# Mutating a minibinder against a BsuPI domain protein

The target is an intracellular proteinase inhibitor BsuPI domain-containing protein from Archaea.

Target sequence: MSLEATLDASVDGAVEFEFRVRNTGDGPVELQFRSGKVADIAVLDDGEEVWRWSAGRMFTQALQSRTLAPGESVSHQFTWDDPQSGTYTARGTLEADKDAQATTTVTV

Starting binder sequence: SELRKVLELFFKNLADADPYAGELIAKAKTASKEDKKKLYLEVFTVMGLPAVIENLKMIVKKYGLSDKALKEVEKFKSVEEIVNAAVEIFHNN

The two are predicted to dock like this:
Amino acid sequence: MSLEATLDASVDGAVEFEFRVRNTGDGPVELQFRSGKVADIAVLDDGEEVWRWSAGRMFTQALQSRTLAPGESVSHQFTWDDPQSGTYTARGTLEADKDAQATTTVTV
Amino acid sequence: SELRKVLELFFKNLADADPYAGELIAKAKTASKEDKKKLYLEVFTVMGLPAVIENLKMIVKKYGLSDKALKEVEKFKSVEEIVNAAVEIFHNN
Repeated sequence: MSLEATLDASVDGAVEFEFRVRNTGDGPVELQFRSGKVADIAVLDDGEEVWRWSAGRMFTQALQSRTLAPGESVSHQFTWDDPQSGTYTARGTLEADKDAQATTTVTV
Repeated sequence: SELRKVLELFFKNLADADPYAGELIAKAKTASKEDKKKLYLEVFTVMGLPAVIENLKMIVKKYGLSDKALKEVEKFKSVEEIVNAAVEIFHNN
């Protein structure tokens, strides 16, 4: 498997995240999801989770699949409203049967 | 109405979070009354009645809505009842 993830953050009052997963391999990659939750973001302060995008959210129980062609990317956007000032590590995670994650540093 | 606001927030929150539901909700906005019913039925069915009721109740509490709104949400006994309410609220005749 050749999945590569990136996580980008921009701060303008709120923090806007973009989590991207790309198939860097030469063949198709099948992704299977157990629910409507396809990706998530966690924000950590010195290793302690202080915010999670999925917290308090409900998702459909629809089983889904997606095939990524070679070189194909999929991206997801998330917003952290009312962030406290500080420097954090943000982690984006693909919620599929295959692992992909990325981190970035966020200063608010 | 408060029930309208609860359902609007439910759909917005779900569409923001869940791409599968989001596509169905978006299609329902411009659909005929009959197609809107089918699309809402699918959304509520794949969520499941207990999860829908719990989420609607959480919205009532989060946004400080009345005990009357809470009782209206608690009266729903089936997905079909919620579908019928949503169609009546969001489809102007």

Every structure here is a computed model of target and binder, and every binding outcome is predicted from those models rather than measured.

## The binder's first loop and nearby helices

Does Asp18Glu carry any predicted binding penalty? Yes, it is expected to weaken binding relative to the starting design. The mutation keeps the negative charge at this binder loop position and lengthens the side chain by one carbon. Neither design can be placed reliably on the target, so contacts cannot explain the difference. The starting design remains the current lead.

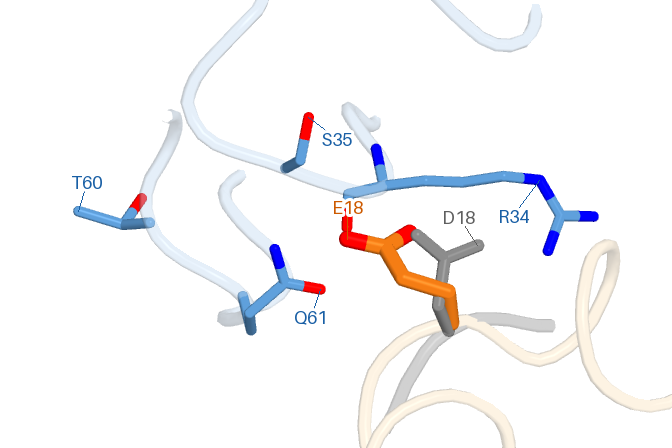
Asp18Glu, with the old binder laid onto the new pose, showing the old side chain in gray, the new one in orange and target Arg34, Ser35, Thr60 and Gln61 in blue. Throughout, dashed lines are the polar contacts of just the one model drawn; the discussion ignores those that don't recur across predictions.

How does the Val46Leu mutant bind compared with the current lead? It is predicted to bind more tightly, and it becomes the lead. A well-defined complex now appears, in which binder Leu46, in helix 3, rests against target Thr60 and Ala62 and forms a backbone-to-backbone hydrogen bond with target Gln61. Leucine reaches farther than valine and generally suits a helix better, either of which may help seat this segment.

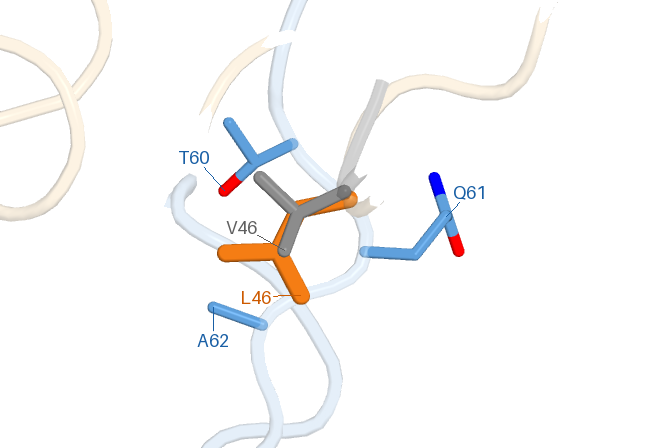
Val46Leu beside target Thr60, Gln61 and Ala62.

In the model, does Leu46His tighten or loosen the complex? Neither: predicted binding is about the same, and Leu46 stays. Histidine keeps the backbone hydrogen bond to target Gln61 and the contact with Ala62. It gives up target Thr60, which binder Tyr20 now touches. Unlike valine, both leucine and histidine are unbranched at the beta carbon and extend well beyond it, so shape may matter more here than hydrophobicity.

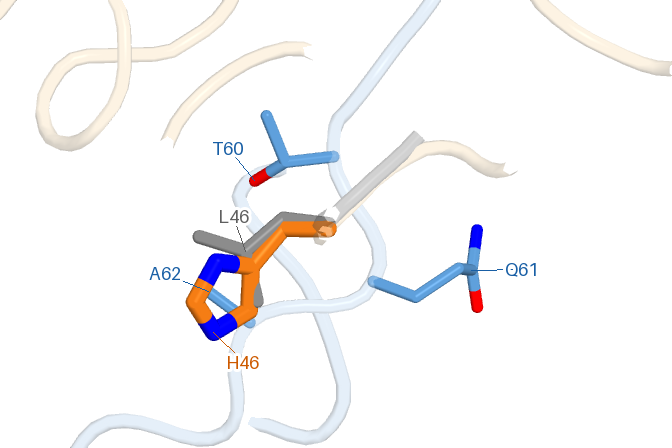
Leu46His with target Thr60, Gln61 and Ala62.

Is there a predicted cost to Leu14Phe/Ala17Asn? Yes, a large one. In the current lead, these helix 1 residues cover adjoining patches: Leu14 lies against target Met58, Phe59 and Thr60, and Ala17 against target Trp53, Arg57 and Phe59. The mutant has no dependable placement. Both new side chains are larger and asparagine is also polar, so crowding is plausible, though the pair does not show which is responsible.

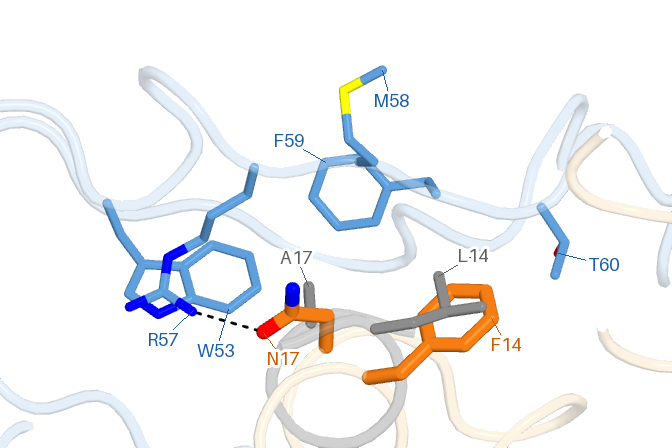
Leu14Phe/Ala17Asn with target Trp53, Arg57, Met58, Phe59 and Thr60.

How does Asp18Val/Met47Gln compare with the current lead? It is predicted to bind far more weakly, and its position on the target becomes uncertain. In the lead, binder Asp18 touches target Gly36, Phe59 and Thr60 and hydrogen bonds with Thr60, including its backbone. Binder Met47, in helix 3, meets target Met58 and Thr60. Valine's side chain cannot hydrogen bond, and glutamine makes a nonpolar contact polar, so either mutation could contribute.

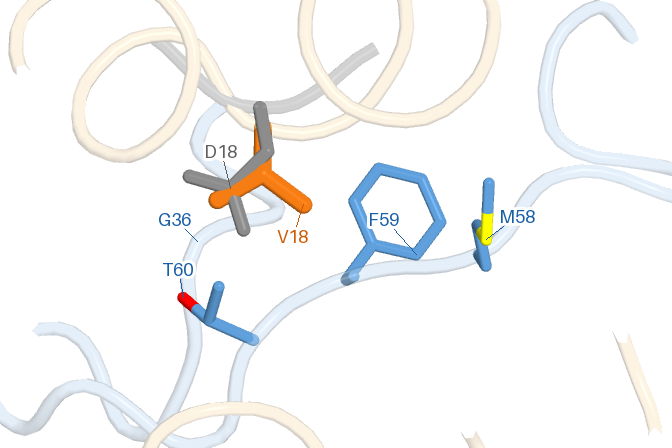
Asp18Val, with the mutant laid onto the earlier design's pose, near target Gly36, Met58, Phe59 and Thr60.

Does Tyr20Gln tighten or loosen the modelled complex? It loosens it greatly. Binder Tyr20, in helix 2, lies against target Ala62 and the strand residue Gln64, whereas the glutamine mutant finds no convincing arrangement. Glutamine can still hydrogen bond but lacks a broad, flat ring, which suggests that this patch favors the packing surface of tyrosine.

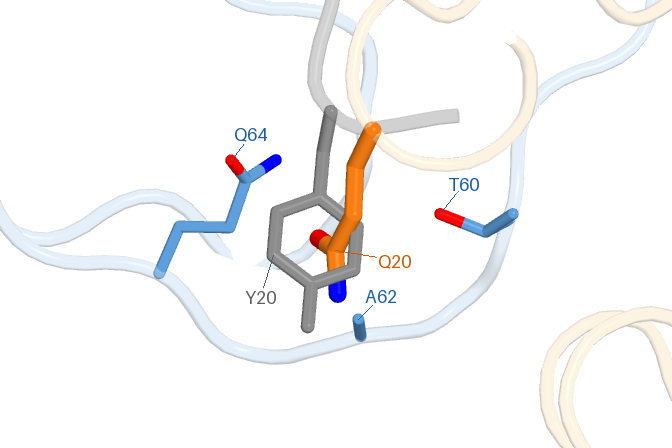
Tyr20Gln beside target Thr60, Ala62 and Gln64.

Any binding penalty from Asp16Glu/Pro19Asn? None: the prediction is a gain, and both mutations join the current lead. At the end of binder helix 1, Glu16 only grazes target Trp53 and Arg57, as aspartate does. At the start of helix 2, Pro19 touches target Val38, while Asn19 has no lasting partner on the target. These contacts do not explain the gain, and neither mutation can be credited alone.

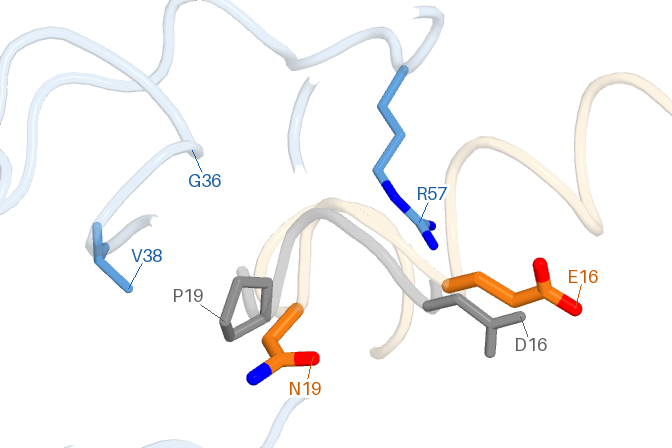
Asp16Glu/Pro19Asn with target Gly36, Val38 and Arg57.

## Around target Met58 and behind the contact surface

How does the Val52Ala mutant bind relative to the current lead? It is predicted to bind far more tightly, and it takes over as the lead. Neither valine nor alanine at this helix 4 position makes steady contact with the target. Elsewhere, binder Ile59 comes to rest on target Met58, and binder Met47 leaves target Thr60. The effect therefore seems indirect: a smaller, helix-favoring residue may let the binder's helices settle differently around target Met58.

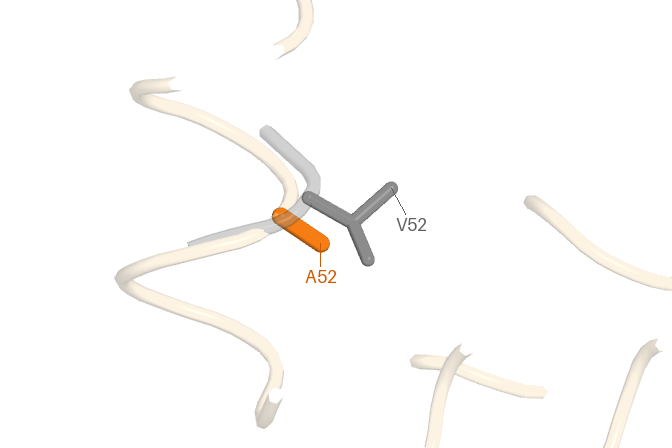
Val52Ala, with no target residue near enough to be drawn.

Is the computed complex tighter or looser with Met47Ile? It is looser, so Met47 stays. Isoleucine keeps methionine's contact with target Met58 and adds Thr60. However, binder Leu14 loses target Phe59 and Thr60, and binder Ala17 loses target Arg57. The stiffer, beta-branched side chain may shift how helix 1 meets the target, so that a local contact comes at the expense of others.

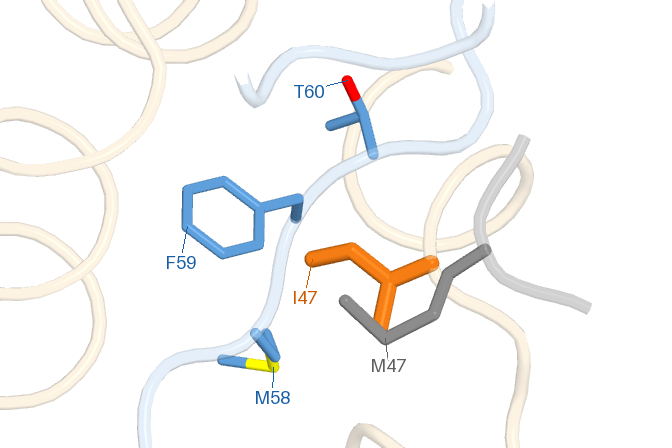
Met47Ile beside target Met58, Phe59 and Thr60.

Does Asn55Phe bring a binding penalty? Yes, the model predicts one. Either side chain at this helix 4 position touches target Met58, but with phenylalanine, binder Ile59 loses that same methionine and binder Tyr20 loses target Gln64. Aromatic rings often pair well with methionine, yet here the extra bulk may displace other parts of the binder.

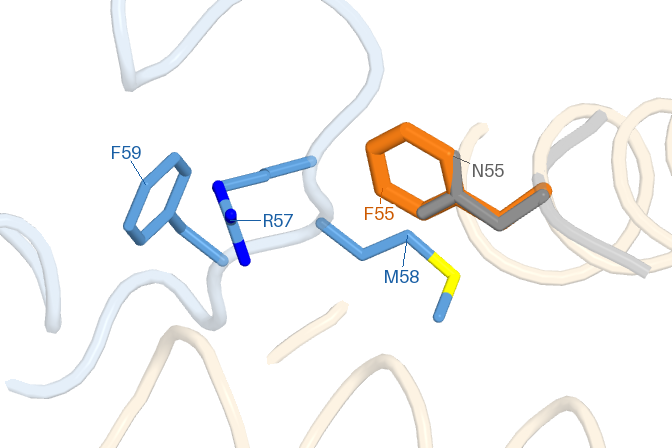
Asn55Phe with target Arg57, Met58 and Phe59.

How does the Phe11Leu mutant fare against the current lead? Its predicted binding is much weaker. Neither residue at this helix 1 position stays in touch with the target. Binder Asn19 even gains a backbone-to-backbone hydrogen bond with target Gly36 and a contact with Val38, so the interface contacts do not account for the loss. One possibility is that the phenylalanine ring supports the binder's own fold.

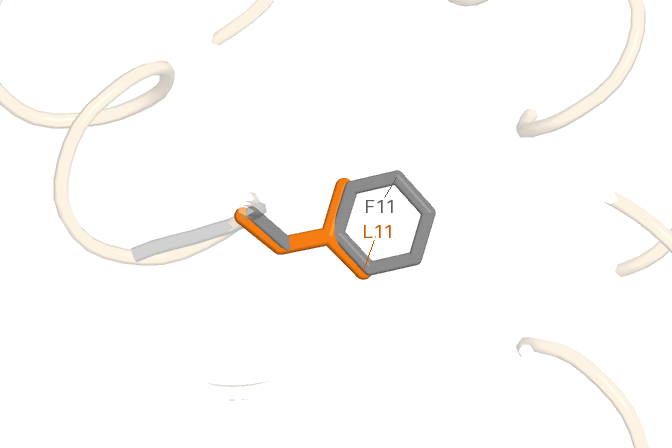
Phe11Leu, with no target residue within drawing range.

## Binder side chains along target Arg57 to Thr60

In the model, does Leu14Tyr tighten or loosen the complex? It loosens it sharply. Binder Leu14 fits against target Met58, Phe59 and Thr60, and with tyrosine the binder no longer has a clear position on the target. A rigid ring tipped with a hydroxyl probably fits poorly where leucine sits, in keeping with the earlier double mutant that contains Phe14.

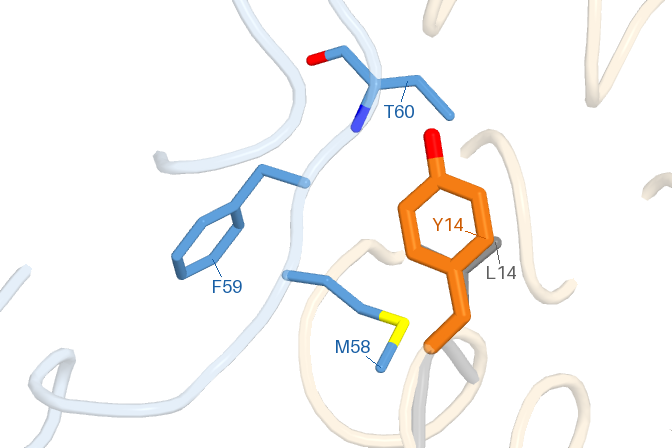
Leu14Tyr, with the mutant laid onto the earlier design's pose, beside target Met58, Phe59 and Thr60.

Is any penalty expected from Leu14Ser/Glu16Asp? Yes, a heavy one, and the modelled arrangement becomes unreliable. Serine removes most of the nonpolar surface that binder Leu14 offers target Met58, Phe59 and Thr60. Binder Glu16 only brushes target Trp53 and Arg57, and an earlier lead forms a well-defined complex with Asp16. That makes serine the likelier cause, although it is not tested alone.

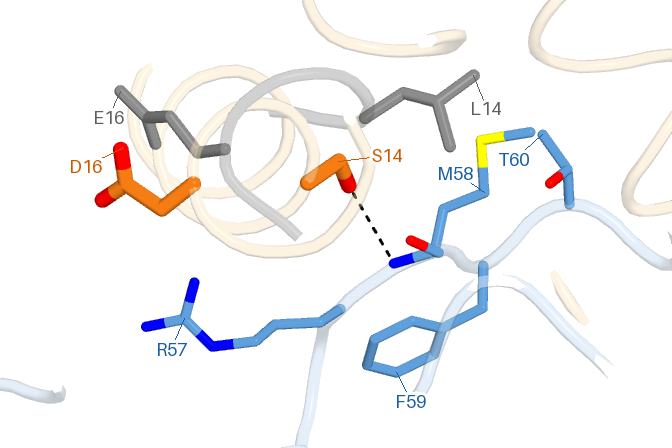
Leu14Ser/Glu16Asp with target Arg57, Met58, Phe59 and Thr60.

How does Ala17Ile/Ile59Trp bind compared with the current lead? Far more weakly, according to the prediction, which yields no trustworthy placement. In the lead, binder Ala17 sits against target Arg57 and Phe59, and binder Ile59, in helix 4, against target Met58. Both replacements are hydrophobic but considerably bulkier. Either or both may hold the surfaces apart.

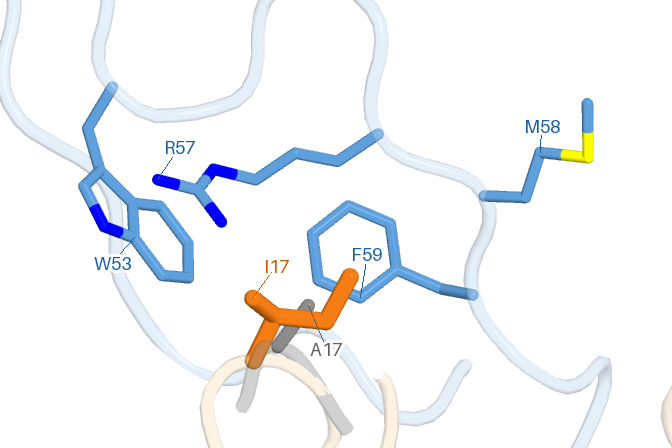
Ala17Ile near target Trp53, Arg57, Met58 and Phe59.

Does Leu14Trp make the modelled complex tighter or looser? It makes it much looser. Leucine's fit against target Met58, Phe59 and Thr60 gives way to a complex too uncertain to assign contacts. Tryptophan has ample nonpolar surface, so hydrophobicity alone appears insufficient. Together with the tyrosine result, this points to a requirement for size and shape at binder position 14.

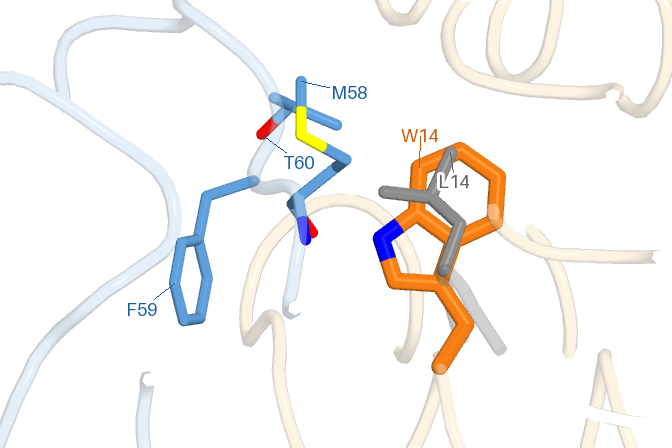
Leu14Trp beside target Met58, Phe59 and Thr60.

Any predicted binding cost from Leu14Glu/Asn55Asp? Yes, a steep one, with no settled position for the binder. In the current lead, both binder residues touch target Met58, and Leu14 also meets target Phe59 and Thr60. Burying negative charges against this largely nonpolar patch would mean stripping away their water with little in return. That is a plausible reason, but the share of each mutation is unknown.

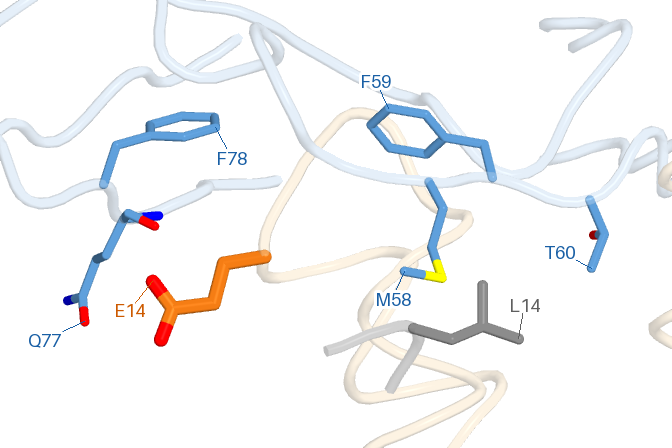
Leu14Glu, with the mutant laid onto the earlier design's pose, near target Met58, Phe59, Thr60, Gln77 and Phe78.

How does the Asp18Ser mutant compare with the current lead? It is expected to bind far more weakly, and the model cannot place it with confidence. Binder Asp18 nestles against target Gly36, Phe59 and Thr60 and hydrogen bonds with Thr60. Serine is polar but shorter and uncharged, so it may fail to reproduce those bonds. Glutamate also fares worse in the starting design, suggesting that aspartate's particular reach matters.

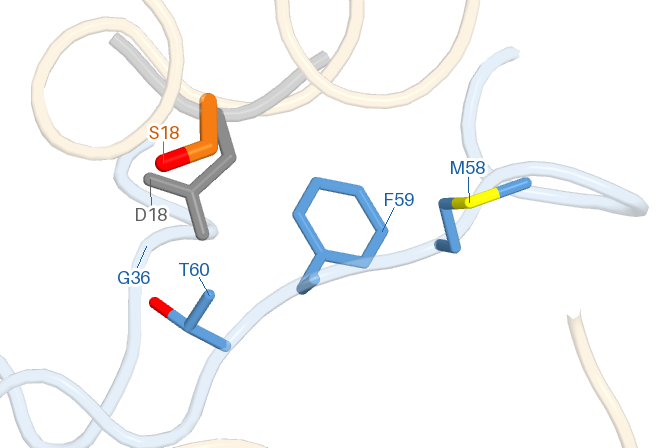
Asp18Ser, with the mutant laid onto the earlier design's pose, beside target Gly36, Met58, Phe59 and Thr60.

Does Ile59Ser tighten or loosen the computed complex? It loosens it greatly, leaving no well-defined arrangement. Binder Ile59 offers a nonpolar surface to target Met58, a contact that appears with Val52Ala and disappears with Asn55Phe. Small, polar serine probably cannot supply that surface, and it may also weaken packing within the binder.

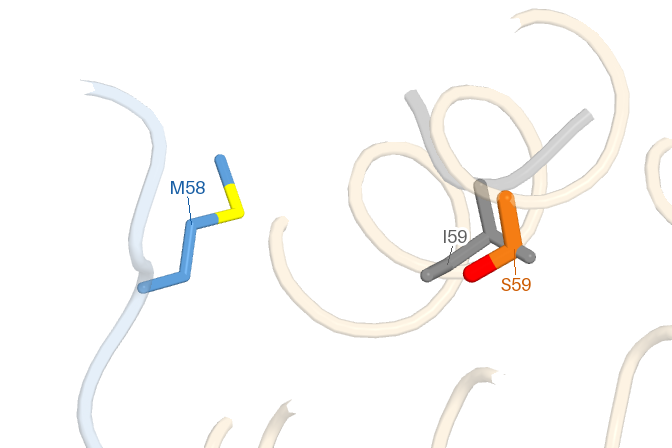
Ile59Ser beside target Met58.

## The whole interface

The best design of the series carries Asp16Glu/Pro19Asn/Val46Leu/Val52Ala. It is predicted to bind far more tightly than the starting design, and its interface is modelled with confidence.

Best binder sequence: SELRKVLELFFKNLAEADNYAGELIAKAKTASKEDKKKLYLEVFTLMGLPAAIENLKMIVKKYGLSDKALKEVEKFKSVEEIVNAAVEIFHNN

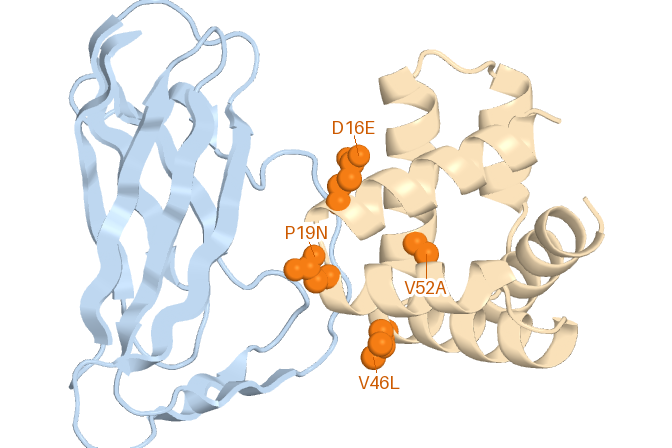
The whole final complex, with the target in pale blue, the binder in pale orange and the side chains that differ from the start as orange spheres.

The predictions favor a binder that fits closely around the target loop from Gly56 to Ala62. Target Met58 is surrounded by a mostly nonpolar set of binder side chains: Phe10, Leu14, Met47, Asn55 and Ile59. The binder's own Met58 touches target Gly56. Among the residues tried, the models prefer medium-sized, aliphatic leucine at binder position 14, flexible methionine at 47, compact asparagine at 55 and hydrophobic isoleucine at 59. Small Ala17 appears to suit target Arg57 and Phe59, though it is changed only in double mutants.

Farther along the loop, the predictions favor binder Asp18 for hydrogen bonding to target Thr60, and the ring of binder Tyr20 against target Ala62 and Gln64. Leucine or histidine serves at binder position 46, whose backbone bonds to that of target Gln61. Away from the contact surface, the models strongly prefer small Ala52 and aromatic Phe11 in the binder.

The predictions argue against aromatic rings at binder positions 14 and 55, a longer or shorter side chain at 18, isoleucine at 47, and smaller polar replacements at 20 and 59. Double mutants also caution against placing negative charge beside target Met58. An added contact is no guarantee of tighter predicted binding, so judge each mutation by how the whole complex responds.